# Designing a minibinder for an RNA deprotection pyrophosphohydrolase

Target, from Jeotgalibacillus (possibly one domain of the enzyme): MYIFKDFFNKKVELSFDDQPFSESPKHVWIMTRYENKWVMTKHKKRGLEFPGGKVEQGETVEQAARREVREEVGAEISDLYYIGQYKVEGNPSIIKSIFFTEVTHFIEQDHYFETNGPHLLEEDLLVHRNEDQFSFIMKDDVVVHAHLFWEKHLKEREV

Starting binder, 92 residues: MSREEVIDLLEMILYKLAKLSKNYFENPGKVDEEVGKLVQEIFEEIGLSQKDSQKLMKLYQRYQESTDNDEKKEILEQIIDLLTDVLYSMLQ

The two are predicted to dock like this:
Amino acid sequence: MYIFKDFFNKKVELSFDDQPFSESPKHVWIMTRYENKWVMTKHKKRGLEFPGGKVEQGETVEQAARREVREEVGAEISDLYYIGQYKVEGNPSIIKSIFFTEVTHFIEQDHYFETNGPHLLEEDLLVHRNEDQFSFIMKDDVVVHAHLFWEKHLKEREV
Amino acid sequence: MSREEVIDLLEMILYKLAKLSKNYFENPGKVDEEVGKLVQEIFEEIGLSQKDSQKLMKLYQRYQESTDNDEKKEILEQIIDLLTDVLYSMLQ
Repeated sequence: MYIFKDFFNKKVELSFDDQPFSESPKHVWIMTRYENKWVMTKHKKRGLEFPGGKVEQGETVEQAARREVREEVGAEISDLYYIGQYKVEGNPSIIKSIFFTEVTHFIEQDHYFETNGPHLLEEDLLVHRNEDQFSFIMKDDVVVHAHLFWEKHLKEREV
Repeated sequence: MSREEVIDLLEMILYKLAKLSKNYFENPGKVDEEVGKLVQEIFEEIGLSQKDSQKLMKLYQRYQESTDNDEKKEILEQIIDLLTDVLYSMLQ
């Protein structure tokens, strides 16, 4: 369990336990990877960030995660690996499910909705995430903790 | 604008307000000018409820009337808190 403040000075609670804040969170955030590179989307206003968004009516969180990656990145993915949830305290609060996945192949698309499509990050994410090209979302401590969790538990789990 | 475009716009306005608040004391006069532009953009583009619009107007009026920079920063934080609650309601 990690507790910190986001860019808006709101309390964030991050947990890697199974559904600690909600059984039906309304948002997804997907750490997406392809051939040892992080796959980001180029949000038209915010910059580089991981794909994510709202769970639509009638969708599971898994369905939403696959849809968001397809829409914003133009990609099909393998299995989704649940990482955890984070809750941003507010009135109302926001709760997001965190997933890790890998791209199996990219799809040629005419448009990417709110984004300008995929960006394969050549640089180290944690070293560079504070640069102007990155969305303010990528500057949050959730990124650090989720990346370290992935590095410890998912990056080498096939060993 | 679509609902998604309004949400994205509000997020970026909040990001800018938060940056201005964090650096308030470096140049309070410049912050005041930029806050005014951002609050105007909110009224023009975001479509606040009557209740939230009245709350923002009252906070911004108090912000403009204050001559105490510590008080002005505190009011700016209250403006950010109000708009963050509006954003989170839109994200439900």

The site includes the target's aromatic F7, F8 and F136, its basic K10 and R46, and the stretch from V88 to I94. The binder meets it mainly with helices 1 and 4. All structures here are computer models, and every effect on binding is predicted from them rather than measured. Each candidate is built on the running best and compared with it.

1. What does L91S do at the end of helix 4? The predicted effect is strongly negative. Leucine packs against target I94, and its backbone hydrogen-bonds to target H27. With serine, the binder cannot be placed reliably, which suggests that this design depends on the hydrophobic contact.

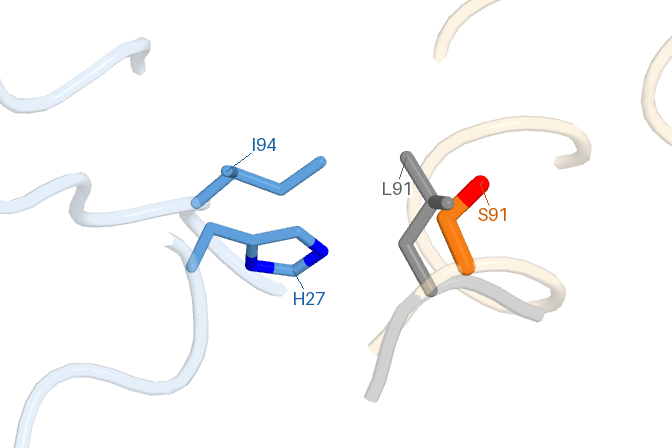
L91S beside target H27 and I94, with the old side chain gray, the new one orange and target residues blue. Dashes in these pictures mark polar contacts in a single prediction; a bond that most other predictions lack is treated as absent in the text.

2. How does Q92I fare at the binder's last residue? Predicted binding is essentially unchanged. Isoleucine gives up glutamine's hydrogen bond to the backbone of target S93, but keeps the packing against P92 and the backbone bond to K54. The lost bond seems dispensable.

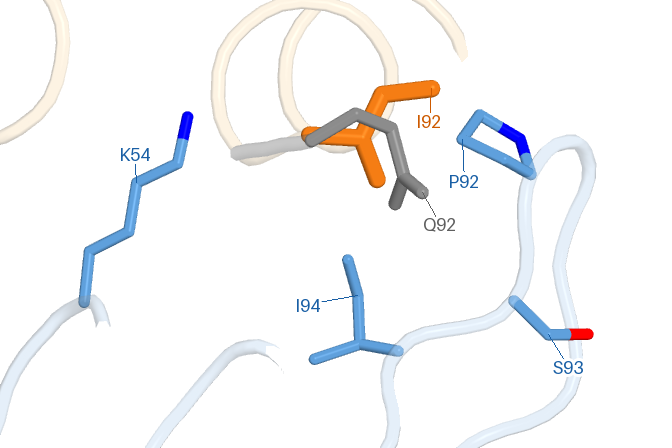
Q92I with target K54, P92, S93 and I94.

3. What follows from D8E/D85F, in helices 1 and 4? This candidate is expected to be a much weaker binder. D8 hydrogen-bonds to target H43 and forms a salt bridge with R46, despite the like charge of E114 nearby. D85 rests against target N91 and bonds to its backbone, which a phenylalanine side chain cannot do. No dependable complex emerges, and either substitution could be responsible.

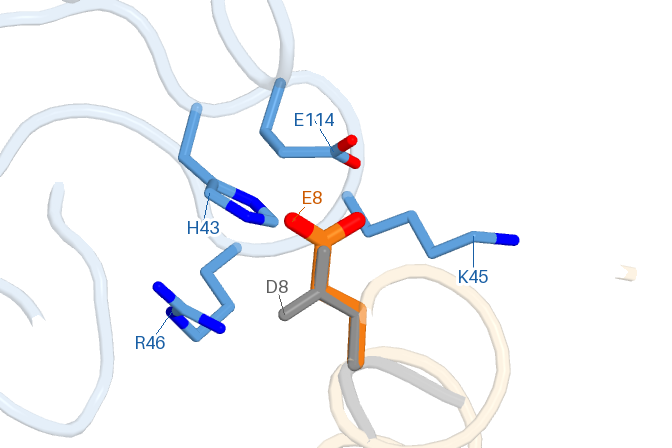
D8E, overlaid on the earlier design's pose, with target H43, K45, R46 and E114.

4. What about L91K in helix 4? It underperforms in silico. Lysine offers a long hydrocarbon stem but ends in a charge, probably a poor substitute for leucine against target I94. The binder's placement is uncertain, so the new contacts are unknown.

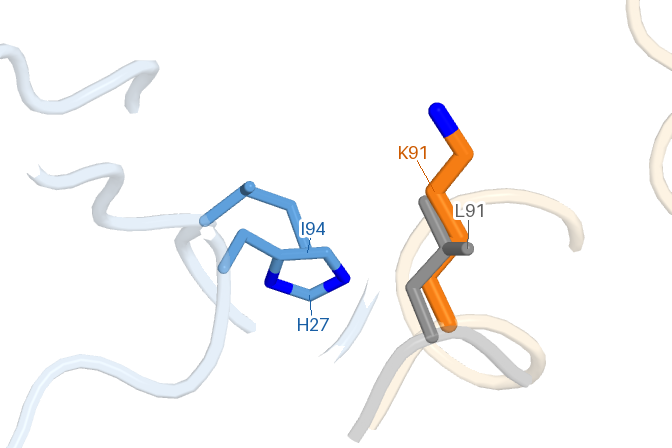
L91K with target H27 and I94.

5. How does L91A compare? It is computed to be highly unfavorable, again without a trustworthy binding mode. Alanine is nonpolar but short. Together with serine and lysine, it suggests that this design needs both bulk and hydrophobicity against target I94.

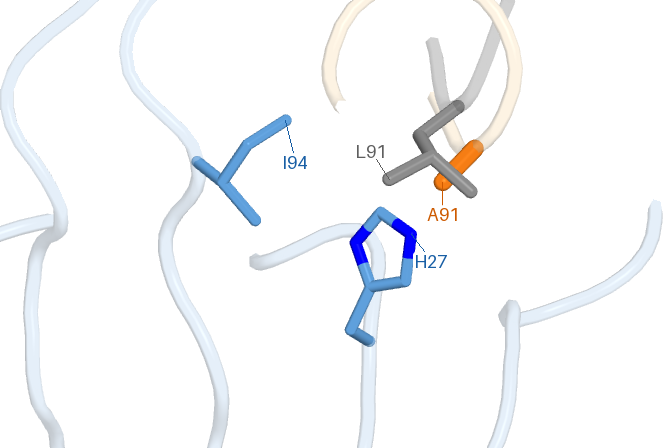
L91A with target H27 and I94.

6. What happens with Y15V, in helix 1? This candidate is expected to be a much stronger binder and becomes the running best. Tyrosine lies against target F7 and F136, and valine keeps both while adding F8. A compact nonpolar side chain may let the helix nestle among the three rings. Elsewhere, binder M12 loses its packing on target F136, and binder L91 its packing on I94.

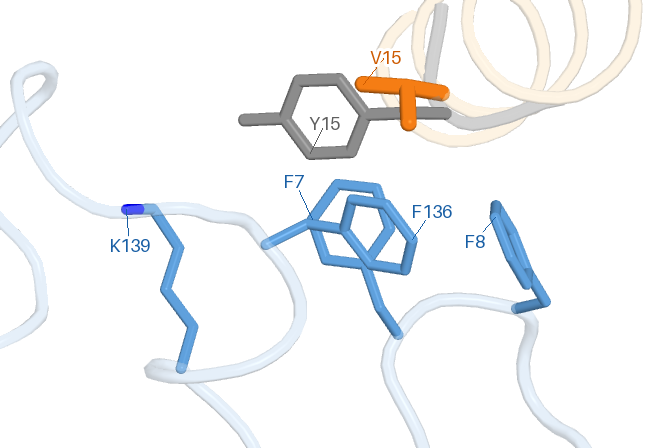
Y15V with target F7, F8, F136 and K139.

7. Where does L14E/K22Y, both in helix 1, lead? It is far inferior by the score and yields no credible pose. L14 sits against target F8, while K22 lies along F7 and hydrogen-bonds to its backbone. Putting a carboxylate against a nonpolar ring and removing the lysine's amine are both plausible costs, which this pair cannot separate.

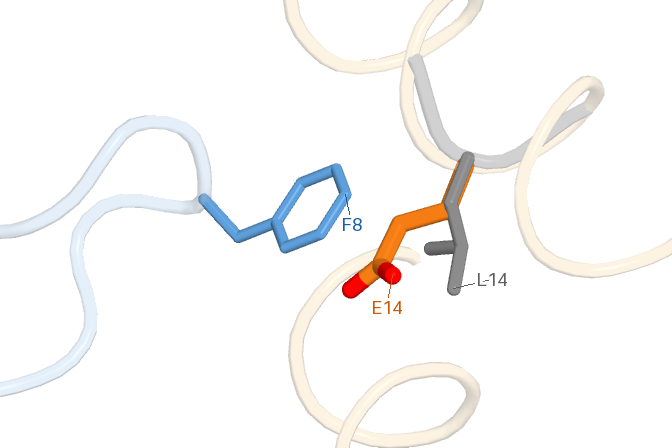
L14E, overlaid on the earlier design's pose, with target F8.

8. What is the effect of E77W/D81G, in helix 4? The predicted effect is positive, and both substitutions are carried forward. E77 only grazes target N9, whereas tryptophan covers F8 and N9. Glycine forfeits D81's salt bridge and scarcely meets target K10. Binder I80 also gains packing on F8, and binder E11 on R46. Fuller burial of F8 may outweigh the lost charge pair, though neither substitution is tested alone.

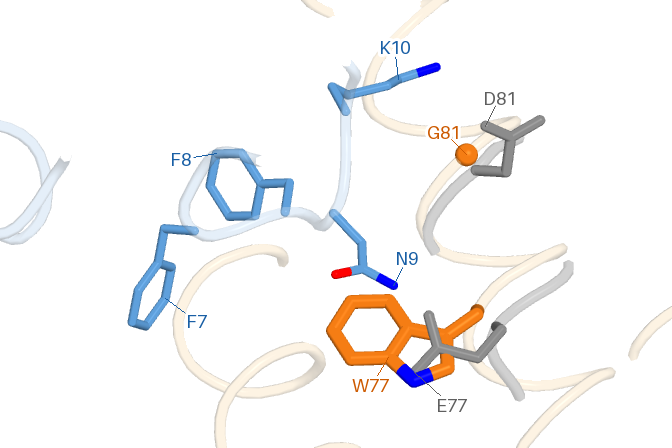
E77W/D81G with target F7, F8, N9 and K10.

9. How does Y88T in helix 4 perform? It is computed to be unfavorable. The tyrosine spans target V88, P92 and I94. Threonine keeps only the I94 packing and adds a hydrogen bond to the P92 backbone, while binder L91 loses its backbone bond to H27. The new bond apparently cannot replace the ring's broad coverage.

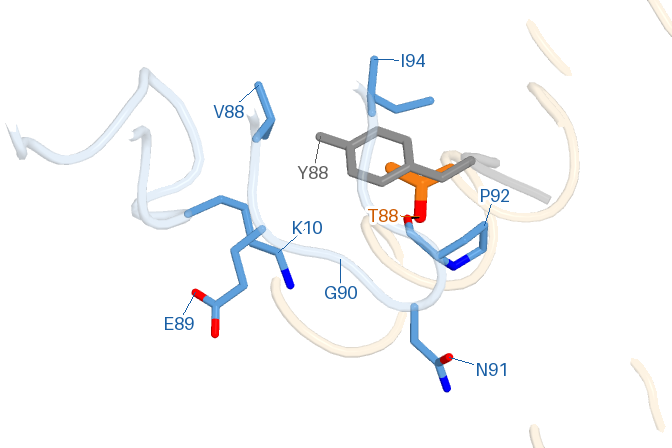
Y88T with target V88, P92, I94 and their neighbors.

10. What does Q92N do at the C-terminus? It scores about level with the running best. Asparagine retains the bonds to target K54 and S93 but no longer packs against P92, and binder E11 loses its packing on R46. Both replacements at position 92 keep the bond to K54, which uses the binder's backbone, so the side chain seems to matter little.

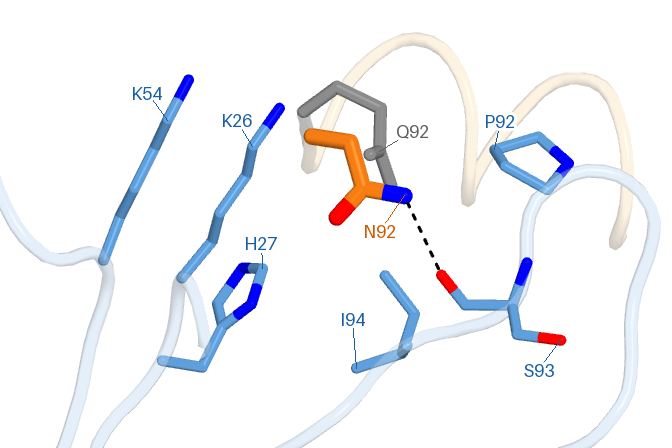
Q92N with target K54, P92, S93 and their neighbors.

11. And Y88V, in helix 4? It underperforms badly in silico, leaving the binding mode unresolved. Valine is hydrophobic but, like threonine, probably too small to bridge target V88, P92 and I94 as tyrosine does.

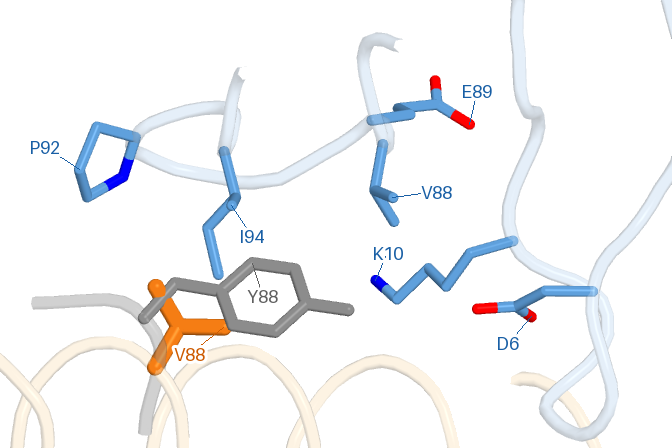
Y88V with target V88, P92, I94 and their neighbors.

12. What comes of K19R in helix 1? The predicted effect is neutral. Lysine leans on target F7, while arginine keeps the positive charge but only brushes the ring. This contact appears to contribute little.

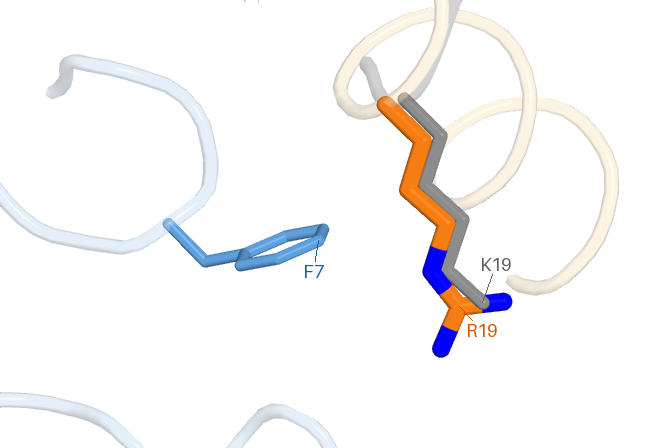
K19R with target F7.

13. How does V15T in helix 1 compare? It is expected to be a weaker binder. Threonine has nearly valine's shape, with a hydroxyl replacing one methyl group. Of the target's F7, F8 and F136 it keeps only F7, and binder E11 also loses F136. With tyrosine also trailing valine, this position seems to favor a side chain that is both compact and fully nonpolar.

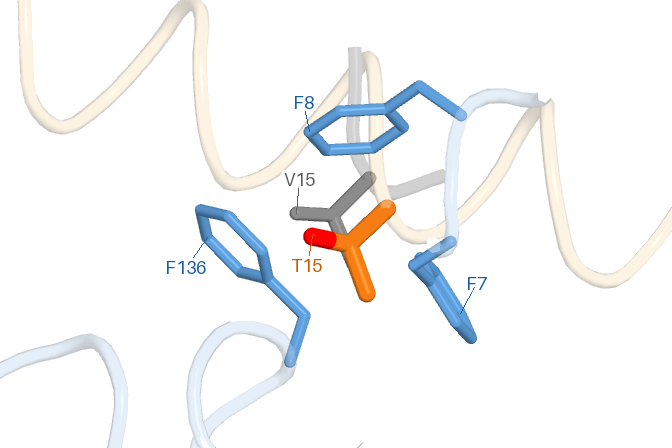
V15T with target F7, F8 and F136.

14. What does K22F bring to helix 1? It is inferior by the score. Phenylalanine still packs against target F7 but cannot make lysine's hydrogen bond to that residue's backbone. The polar link is probably worth more than contact between the two rings.

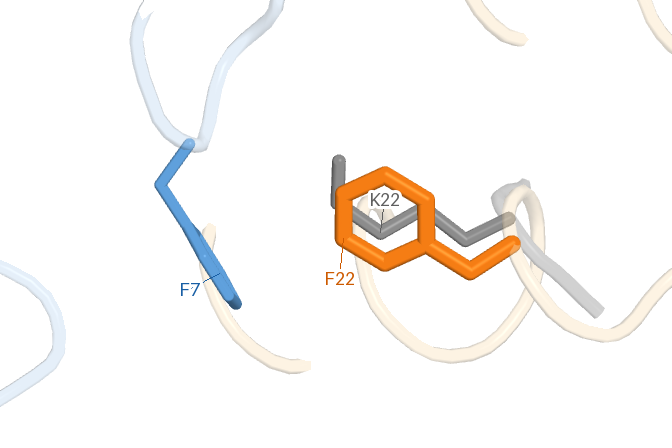
K22F with target F7.

15. What about S89I, late in helix 4? The computed result hardly moves. Serine skims target N91 and P92, and isoleucine packs against P92. Meanwhile binder D8 is no longer close to the like-charged target E114, and binder E11 loses its packing on R46 and F136. These gains and losses may cancel.

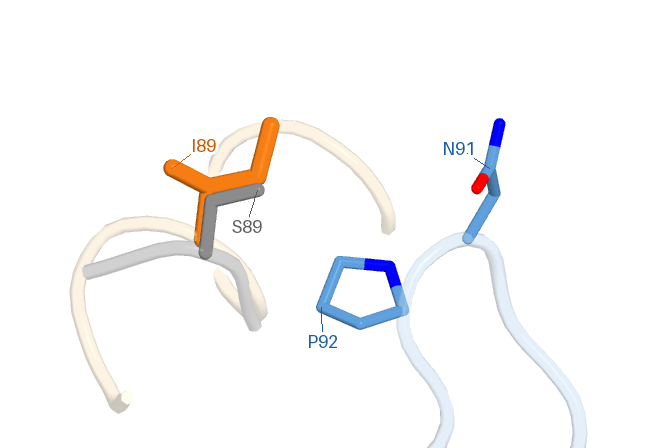
S89I with target N91 and P92.

16. How does E11R/L14Y in helix 1 fare? The predicted effect is strongly negative, and no reliable complex forms in the model. E11 packs against target R46 and F136 and makes a salt bridge with R46, which an arginine would be expected to repel. Tyrosine may also crowd target F8, where L14 rests. The two effects cannot be told apart.

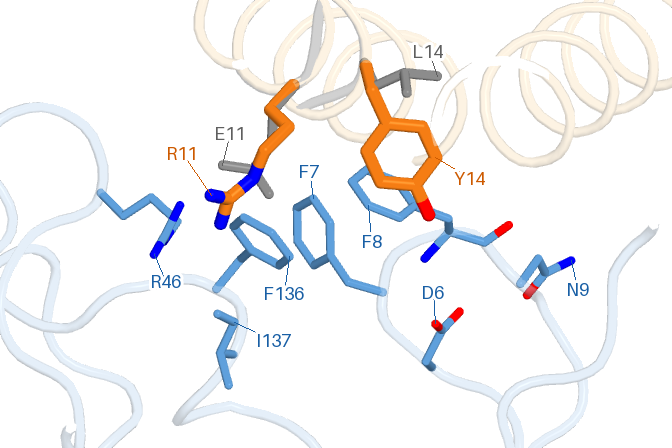
E11R/L14Y, overlaid on the earlier design's pose, with target F8, R46, F136 and their neighbors.

17. What does L91S do in helix 4 of the current design? It outperforms the running best in silico and is kept. Leucine here contributes only its backbone bond to target H27, and serine loses that, just grazing K54. Binder T84 also loses its packing on target F8 and its hydrogen bond to K10, and binder Q92 its bond to S93. These contacts do not explain the gain. However, leucine stopped packing against target I94 when Y15V arrived, which may be why serine is tolerated now, unlike in the starting design.

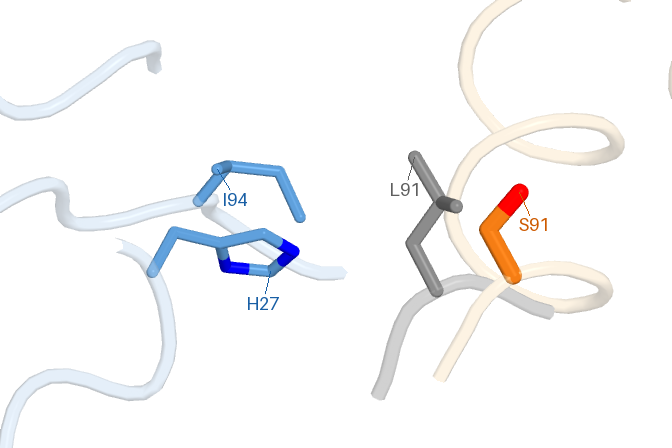
L91S with target H27 and I94.

The overall best carries Y15V/E77W/D81G/L91S. It has a confidently modelled interface and is predicted to bind much more strongly than the starting design.

Final sequence: MSREEVIDLLEMILVKLAKLSKNYFENPGKVDEEVGKLVQEIFEEIGLSQKDSQKLMKLYQRYQESTDNDEKKEILWQIIGLLTDVLYSMSQ

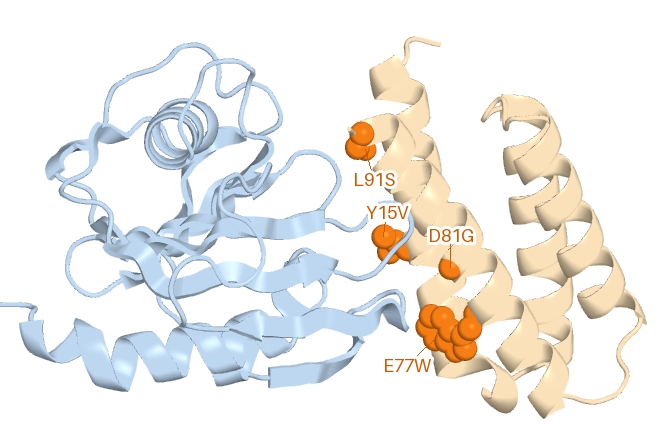
The final complex, with the target pale blue, the binder pale orange and side chains that differ from the start as orange spheres.

The predictions favor close nonpolar coverage of target F7, F8 and F136. Binder position 15 does best with compact valine, flanked by L14 and A18, while W77 and I80 cover F8 from helix 4. The support for W77 comes only in combination with G81. At the other hydrophobic patch, target V88, P92 and I94, the models prefer a large ring at binder position 88.

Around these patches, the favored design keeps its polar links: binder K22 to the backbone of target F7, E11 to R46, and D85 to K10 and N91. Of these, only K22 is tested alone. Binder positions 19, 89 and 92 tolerate the replacements tried.

The predictions argue against tyrosine or threonine at 15, small side chains at 88 and phenylalanine at 22. Paired substitutions add more tentative warnings against disturbing D8, E11, L14 or D85. Position 91 depends on its setting: leucine is favored while it reaches target I94, and serine comes out ahead in a later design where that contact is gone.